# Substitutions in a minibinder against a bacterial glycosyltransferase 2-like domain-containing protein

The target was a glycosyltransferase 2-like domain-containing protein from bacteria.

Target sequence: MKGISVVIPTLHRSEFLQNTIKDLLIQDFVHPYEIIIVDQSTNFDSIIDDYARQYDNIKYYHITDFRGLPEARNFGWQCATYEYILYIDDDIQCDQTLLSEHFKYLQKEDIGVVAGGITEVHKENTDVKVGKFVSKTASPLAGFHKKGCFEVDHAKGANFSTKKEILKQVGGVDENLTKGAALYEETDFCLRVKKMGYKILFNSQAHLYHLAAATGGCRVEEIEKYLYSLVRNRSLIIERHIKGFNKMSSELYLLKLVLAYVWAYKKKSLLNIYHAARKEGKIAGKTSVKCTTYRDE

Starting binder sequence: MSEKDYKELESYLKRLAKNLDDPDVIEETEDFLVRALKKILDFSEEELRNFASDLVESFRDLAREEDPEETIEQFIRHLRDIF

Structure prediction before any mutation:
Amino acid sequence: MKGISVVIPTLHRSEFLQNTIKDLLIQDFVHPYEIIIVDQSTNFDSIIDDYARQYDNIKYYHITDFRGLPEARNFGWQCATYEYILYIDDDIQCDQTLLSEHFKYLQKEDIGVVAGGITEVHKENTDVKVGKFVSKTASPLAGFHKKGCFEVDHAKGANFSTKKEILKQVGGVDENLTKGAALYEETDFCLRVKKMGYKILFNSQAHLYHLAAATGGCRVEEIEKYLYSLVRNRSLIIERHIKGFNKMSSELYLLKLVLAYVWAYKKKSLLNIYHAARKEGKIAGKTSVKCTTYRDE
Amino acid sequence: MSEKDYKELESYLKRLAKNLDDPDVIEETEDFLVRALKKILDFSEEELRNFASDLVESFRDLAREEDPEETIEQFIRHLRDIF
């Protein structure tokens, strides 16, 4: 059915989510749209539930039987009424044009993903080539705050849209990427969409401000968990998507990154993460995409 | 790693490229890497052996499919950038 289903995963961030919902309720979009909230918080959110009772296009799902960002994204698109899916984070600010700017290009048959503009409010907005995936290092570059409308390699999870039909065809968001920080799940998705022959189009006019605090733990156990996820998931990406000399180049670059963490945090045990996480990631990269069925059609 | 170490590594990799699945040649290459890396990395023997095994695996995977001389050159170039 023609329209946009906005999917918002959320975890223990009710106040941010409420502000995000307010901006989504004022869209200038002339087609039907819905807001699907996938809340994996411990406690039921009565405030968000009240929004869902007040507005017939807000759907609130409190989830206690599965956890993870890829899982929440797969649950969301399987619950979607409309043919277009917009993924945004629960902590954004946008004007009334976000949905209409995504829709503008998403209607094109050869477009598989629209990557939206993202201005980071509390993080550095890096001056890099927009949405480039660098095969020599397996690096997904950001730069989505820049202006323009052109083809890119991937999108950022805080602002991208796709087609429900494409999600079905590629097997959804890979739940093998859920461990730890769930890094790179949208990059992997975009690369699989490109492999099917679709374009990823950056449209800076489909813009939002992203309020997230800086990522990366201050405590040792936070950095170990983050680094494990980084190495595991990047190794999955390398094994699945990169071939030839670039595969060796990107594996050795990943080792260089781990050594930099060892030096920065003065913790030799971080090197053990490279060996263990790489092995796990390579195995997962040879495995089929995992998407749990949450809704029987 | 020293220039002498890189030249010695090149010799091990040339032999390994001709004997990609020979466990003795694999072990010899790993043993050399452990000795060379011990000079510049303050890690345990087990840690260095895991590390050497990962490096050799990356080399072997590529050397099965690409020109051996180019694979050796690129591998050493990357190690120079790291160490």

All structures and outcomes described here were predicted by a model, and none was measured in an experiment.

## Binder helices 3 and 4

The first trial made the substitution D54Q in binder helix 3, where D54 lay against target Y274 and H275, hydrogen-bonded to H275 and formed a salt bridge with R278. The variant scored far below the starting design, which remained the parent sequence. It could not be placed reliably on the target, so its contacts were unknown. Glutamine is longer than aspartate and uncharged, and losing the charge opposite R278 was a plausible cause.

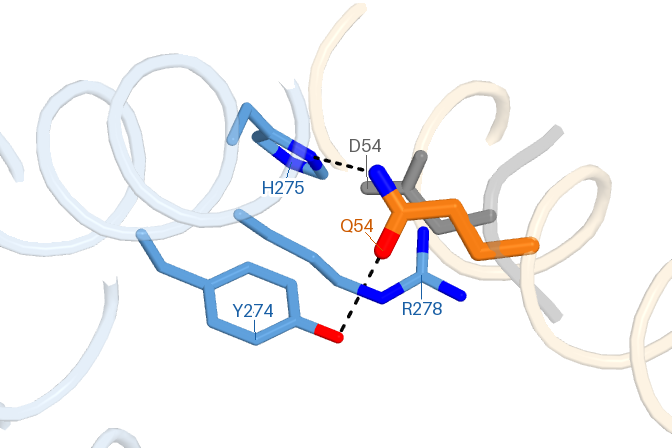
Binder substitution D54Q beside target Y274, H275 and R278, with the old side chain in gray, the new one in orange and the target's residues in blue. Dashes in these pictures mark polar contacts in a single prediction; the description keeps to bonds found in a majority of the models.

The second trial paired D61E in helix 3 with E70D in helix 4. D61 had formed a salt bridge with target K282, and E70 had rested on target F245. The pair scored below the parent sequence and was dropped. E61 bridged to target K247 and K282 but also came near the target's acidic E239 and E251, while D70 stayed on F245. Repulsion may have outweighed the added salt bridge, although the effects of the two substitutions could not be separated.

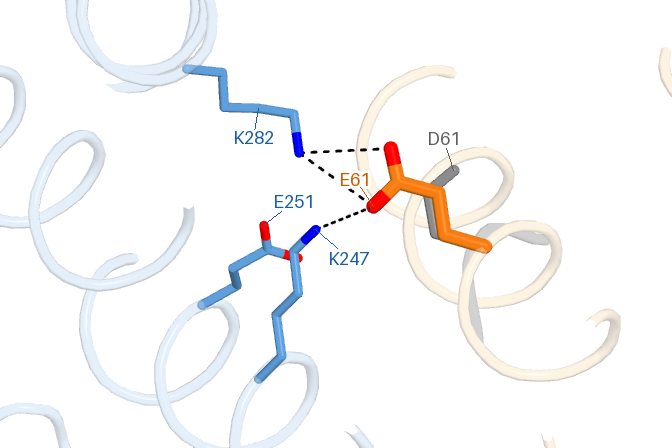
Binder substitution D61E with target K247, E251 and K282.

Next came S58M in helix 3, replacing a serine that hydrogen-bonded to target E251 and R278. This variant scored far above the parent sequence and took its place. M58 lay against target E251, L252 and R278, and binder F51 gained contact with target Y274. The long nonpolar side chain probably filled space that serine left open, covering the leucine and the carbon stems of the charged residues well enough to outweigh the lost hydrogen bonds.

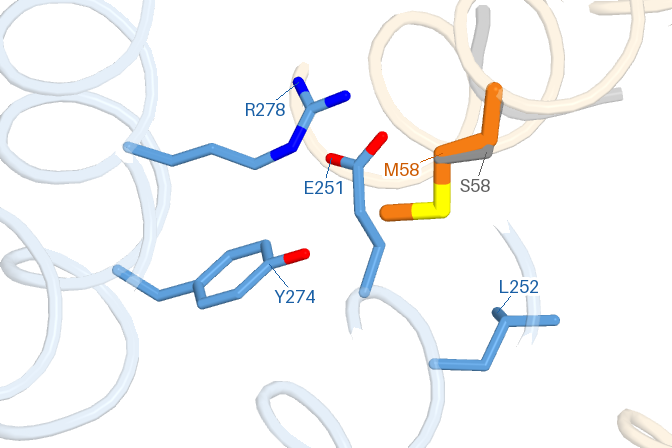
Binder substitution S58M with target E251, L252, Y274 and R278.

## The ends of helix 3 and the binder loops

With M58 in place, E47Q and L62I were tried together at opposite ends of helix 3. E47 had touched and hydrogen-bonded to target N272, and L62 had sat against target G244, F245 and M248. The combination scored above the parent sequence, and both substitutions were carried forward. Q47 kept the bond to N272 and added one to the backbone of target K268, while I62 met target F245, K247 and M248.

Elsewhere, binder F43 reached target L259, binder F51 left target L271 and Y274, and binder D61 came near the like-charged target E251. The new backbone bond may have helped, since an amide can donate a hydrogen bond where a carboxylate cannot, but neither substitution was tried alone.

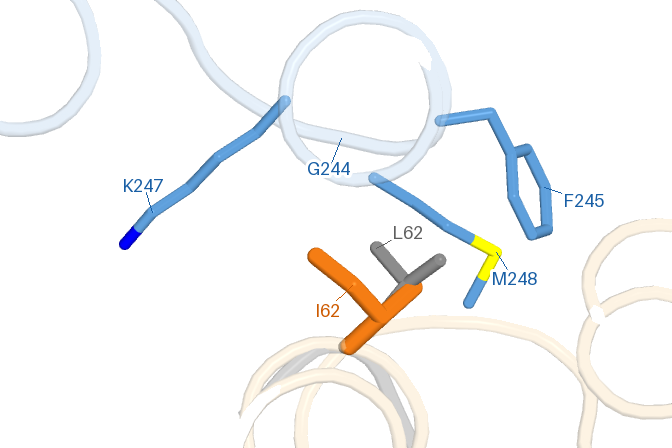
Binder substitution L62I with target G244, F245, K247 and M248.

I62R then replaced the isoleucine lying against target F245, K247 and M248. It scored about level with the parent sequence, so I62 stayed. R62 touched target G244, F245 and M248 and hydrogen-bonded to the G244 backbone, and binder T71 also met F245. The arginine's positive charge sat near target K247, which may have offset those gains.

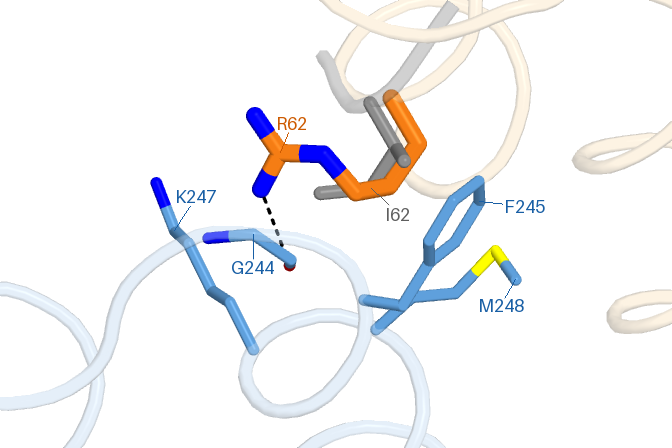
Binder substitution I62R with target G244, F245, K247 and M248.

Two loop residues changed together in F43N and F83V. F43 had nestled among target L259, V262, K268 and L271, and F83 had leaned on L259. The variant scored below the parent sequence and was set aside. N43 contacted only K268, hydrogen-bonding to its backbone, while binder Q47 lost its own bond to that backbone. V83 merely grazed L259. Removing both rings probably left this hydrophobic patch poorly covered, though each ring's share was unresolved.

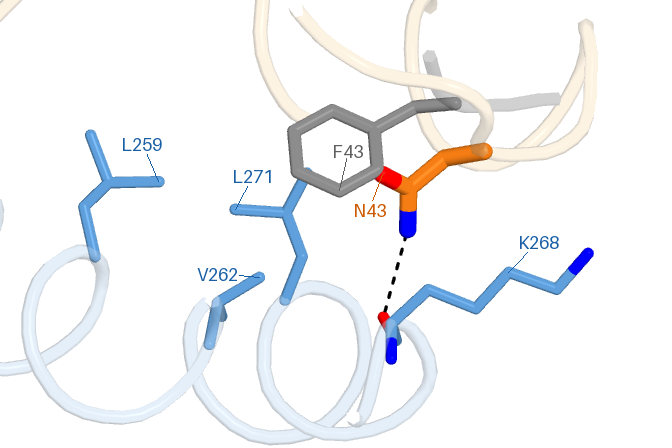
Binder substitution F43N with target L259, V262, K268 and L271.

Q47F exchanged the helix 3 glutamine that hydrogen-bonded to target N272 and the K268 backbone. The result scored below the parent sequence, and Q47 was retained. F47 lay on target L271 and N272 without those bonds. Binder F43 also lost target L259 and V262, and binder I82 lost target K256. The ring seemed a poor replacement for polar contacts that may have helped seat the binder.

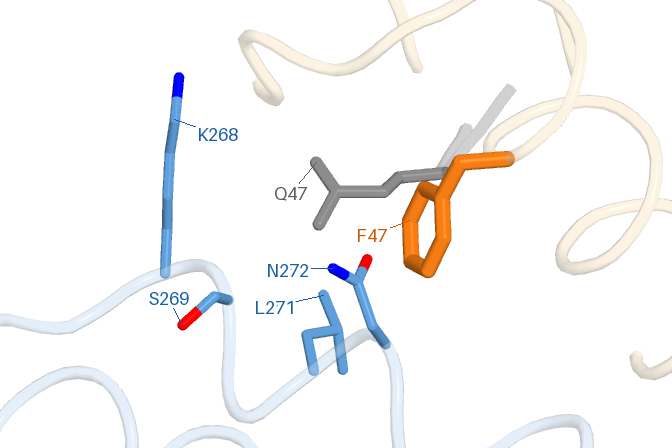
Binder substitution Q47F with target K268, S269, L271 and N272.

The next trial combined L55F and I62M in helix 3. L55 had only brushed target L252 and L255, whereas I62 had contacted target F245, K247 and M248. Together they scored far below the parent sequence, and neither was kept. F55 pressed on L252, M62 retained F245 and M248, and binder E57 gained a salt bridge with target K279. These contacts did not explain so large a drop. Crowding by the ring at position 55 was possible, but that substitution was not isolated.

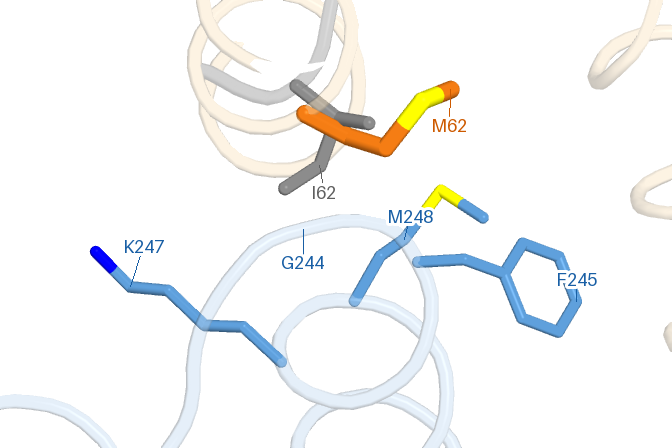
Binder substitution I62M with target G244, F245, K247 and M248.

Q47Y returned to the glutamine bonded to target N272 and the K268 backbone. Tyrosine scored below the parent sequence and was discarded. Y47 touched target K268, S269 and N272 but made neither hydrogen bond, and binder F43 lost target L259. As with phenylalanine, the likely problem was that a bulky ring could not reproduce the amide's bonding geometry.

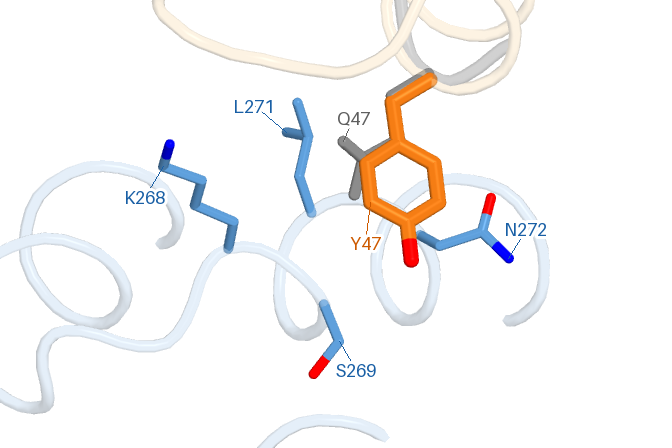
Binder substitution Q47Y with target K268, S269, L271 and N272.

## Around target F245, H275 and R278

I62V in helix 3 was tried with E70L in helix 4. I62 had met target F245, K247 and M248, and E70 had also touched F245. The variant scored on a par with the parent sequence, which was left unchanged. V62 contacted target G244, F245 and M248, and L70 remained on F245. Similar coverage of F245 and M248 probably accounted for the similar result.

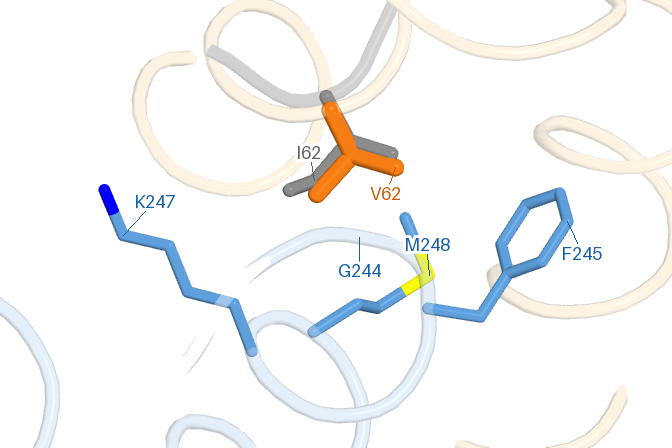
Binder substitution I62V with target G244, F245, K247 and M248.

Another trial joined N50H in helix 3 to Q74K in helix 4. N50 had rested against target H275, and Q74 against target F245 and M248. This pair scored about the same as the parent sequence and was not adopted. H50 still met H275, while K74 kept F245 but lost M248. Both positions appeared tolerant of other polar side chains, although opposing effects could have cancelled.

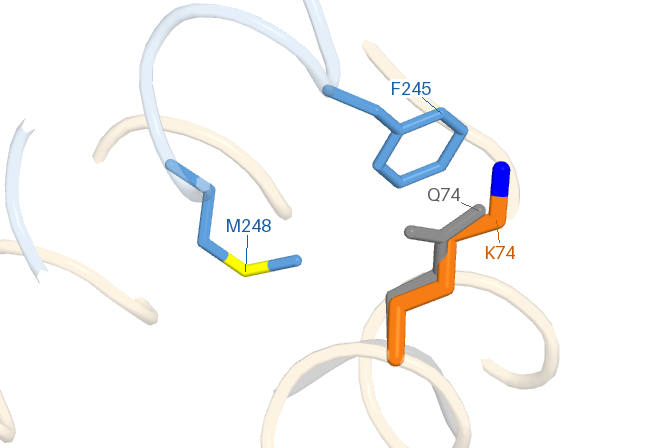
Binder substitution Q74K with target F245 and M248.

D54I altered the helix 3 aspartate, which in this parent sequence touched target Y274, hydrogen-bonded to H275 and formed a salt bridge with R278. Isoleucine scored below aspartate, so D54 stayed. I54 lay against the same target residues but made no polar bonds. Binder M58 lost contact with R278, and binder D61 was no longer near target E251. Nonpolar contact apparently could not replace the charge pairing and hydrogen bond.

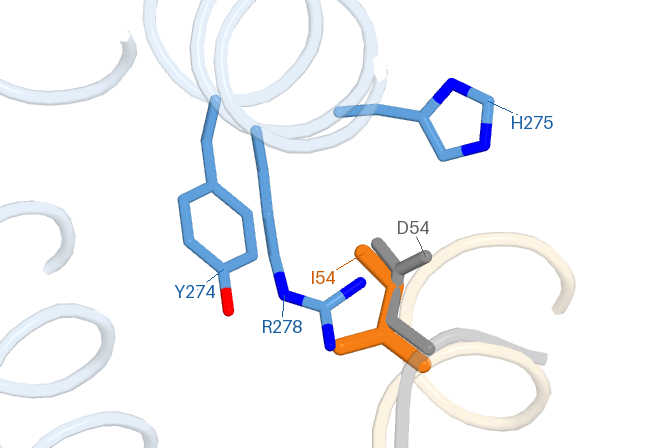
Binder substitution D54I with target Y274, H275 and R278.

E66K reversed the charge of a residue in the loop between helices 3 and 4 that touched target F245. It scored roughly level with the parent sequence, and E66 was kept. K66 also rested on F245, suggesting that this contact relied on the side chain's carbon stem and depended little on its charge.

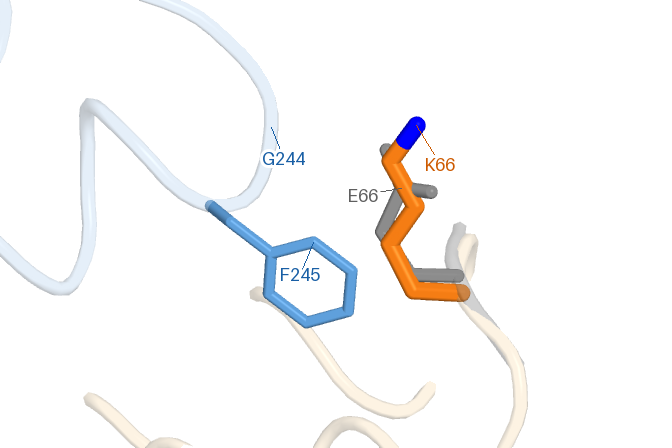
Binder substitution E66K with target G244 and F245.

D54Q in helix 3 was then combined with E70D in helix 4. D54 had engaged target Y274, H275 and R278, and E70 had touched target F245. The combination scored below the parent sequence and was dropped. Q54 touched and hydrogen-bonded to H275 but lacked the Y274 contact and the R278 salt bridge, while D70 stayed on F245. The missing charge was a likely cause, in keeping with the other variants at position 54, though E70D may have contributed.

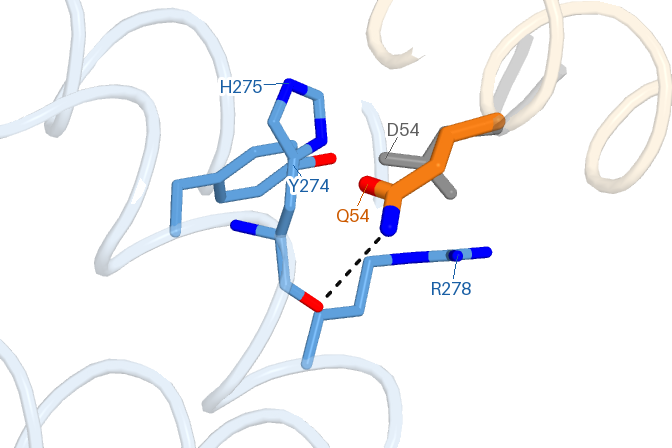
Binder substitution D54Q with target Y274, H275 and R278.

E57D shortened a helix 3 side chain that formed a salt bridge with target R278. It scored about even with the parent sequence, which kept E57. D57 made the same salt bridge, so either length of acid seemed able to reach the flexible arginine.

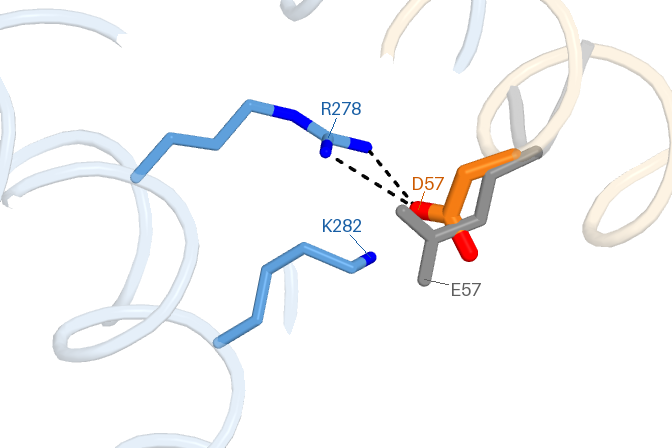
Binder substitution E57D with target R278 and K282.

## The whole interface

The best design overall carried E47Q, S58M and L62I. It scored far above the starting design, and its interface was predicted with confidence.

Final binder sequence: MSEKDYKELESYLKRLAKNLDDPDVIEETEDFLVRALKKILDFSEEQLRNFASDLVEMFRDIAREEDPEETIEQFIRHLRDIF

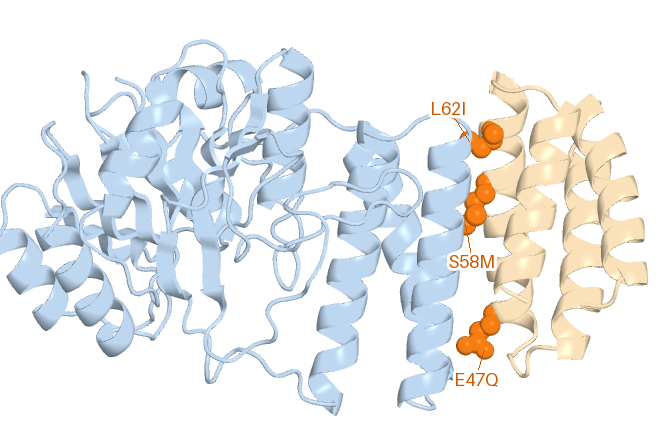
The whole final complex, with the target in pale blue, the binder in pale orange and the side chains that differ from the start as orange spheres.

Against this target, the predictions most clearly favored aspartate at binder position 54, facing target H275 and R278, and methionine over serine at position 58, against target E251, L252 and R278. At binder position 47 they favored glutamine, hydrogen-bonded to target N272 and the K268 backbone. They also favored keeping binder F43 and F83 on the hydrophobic patch around target L259, although these were changed only as a pair.

The surface around target F245 was more permissive. Binder position 62 accepted isoleucine, arginine or, alongside E70L, valine, and position 66 accepted either charge. Near target R278, binder position 57 accepted either acid.

The changes predicted to be worth avoiding were neutral replacements for binder D54, aromatic rings at position 47, and the pairs F43N with F83V, D61E with E70D and, especially, L55F with I62M.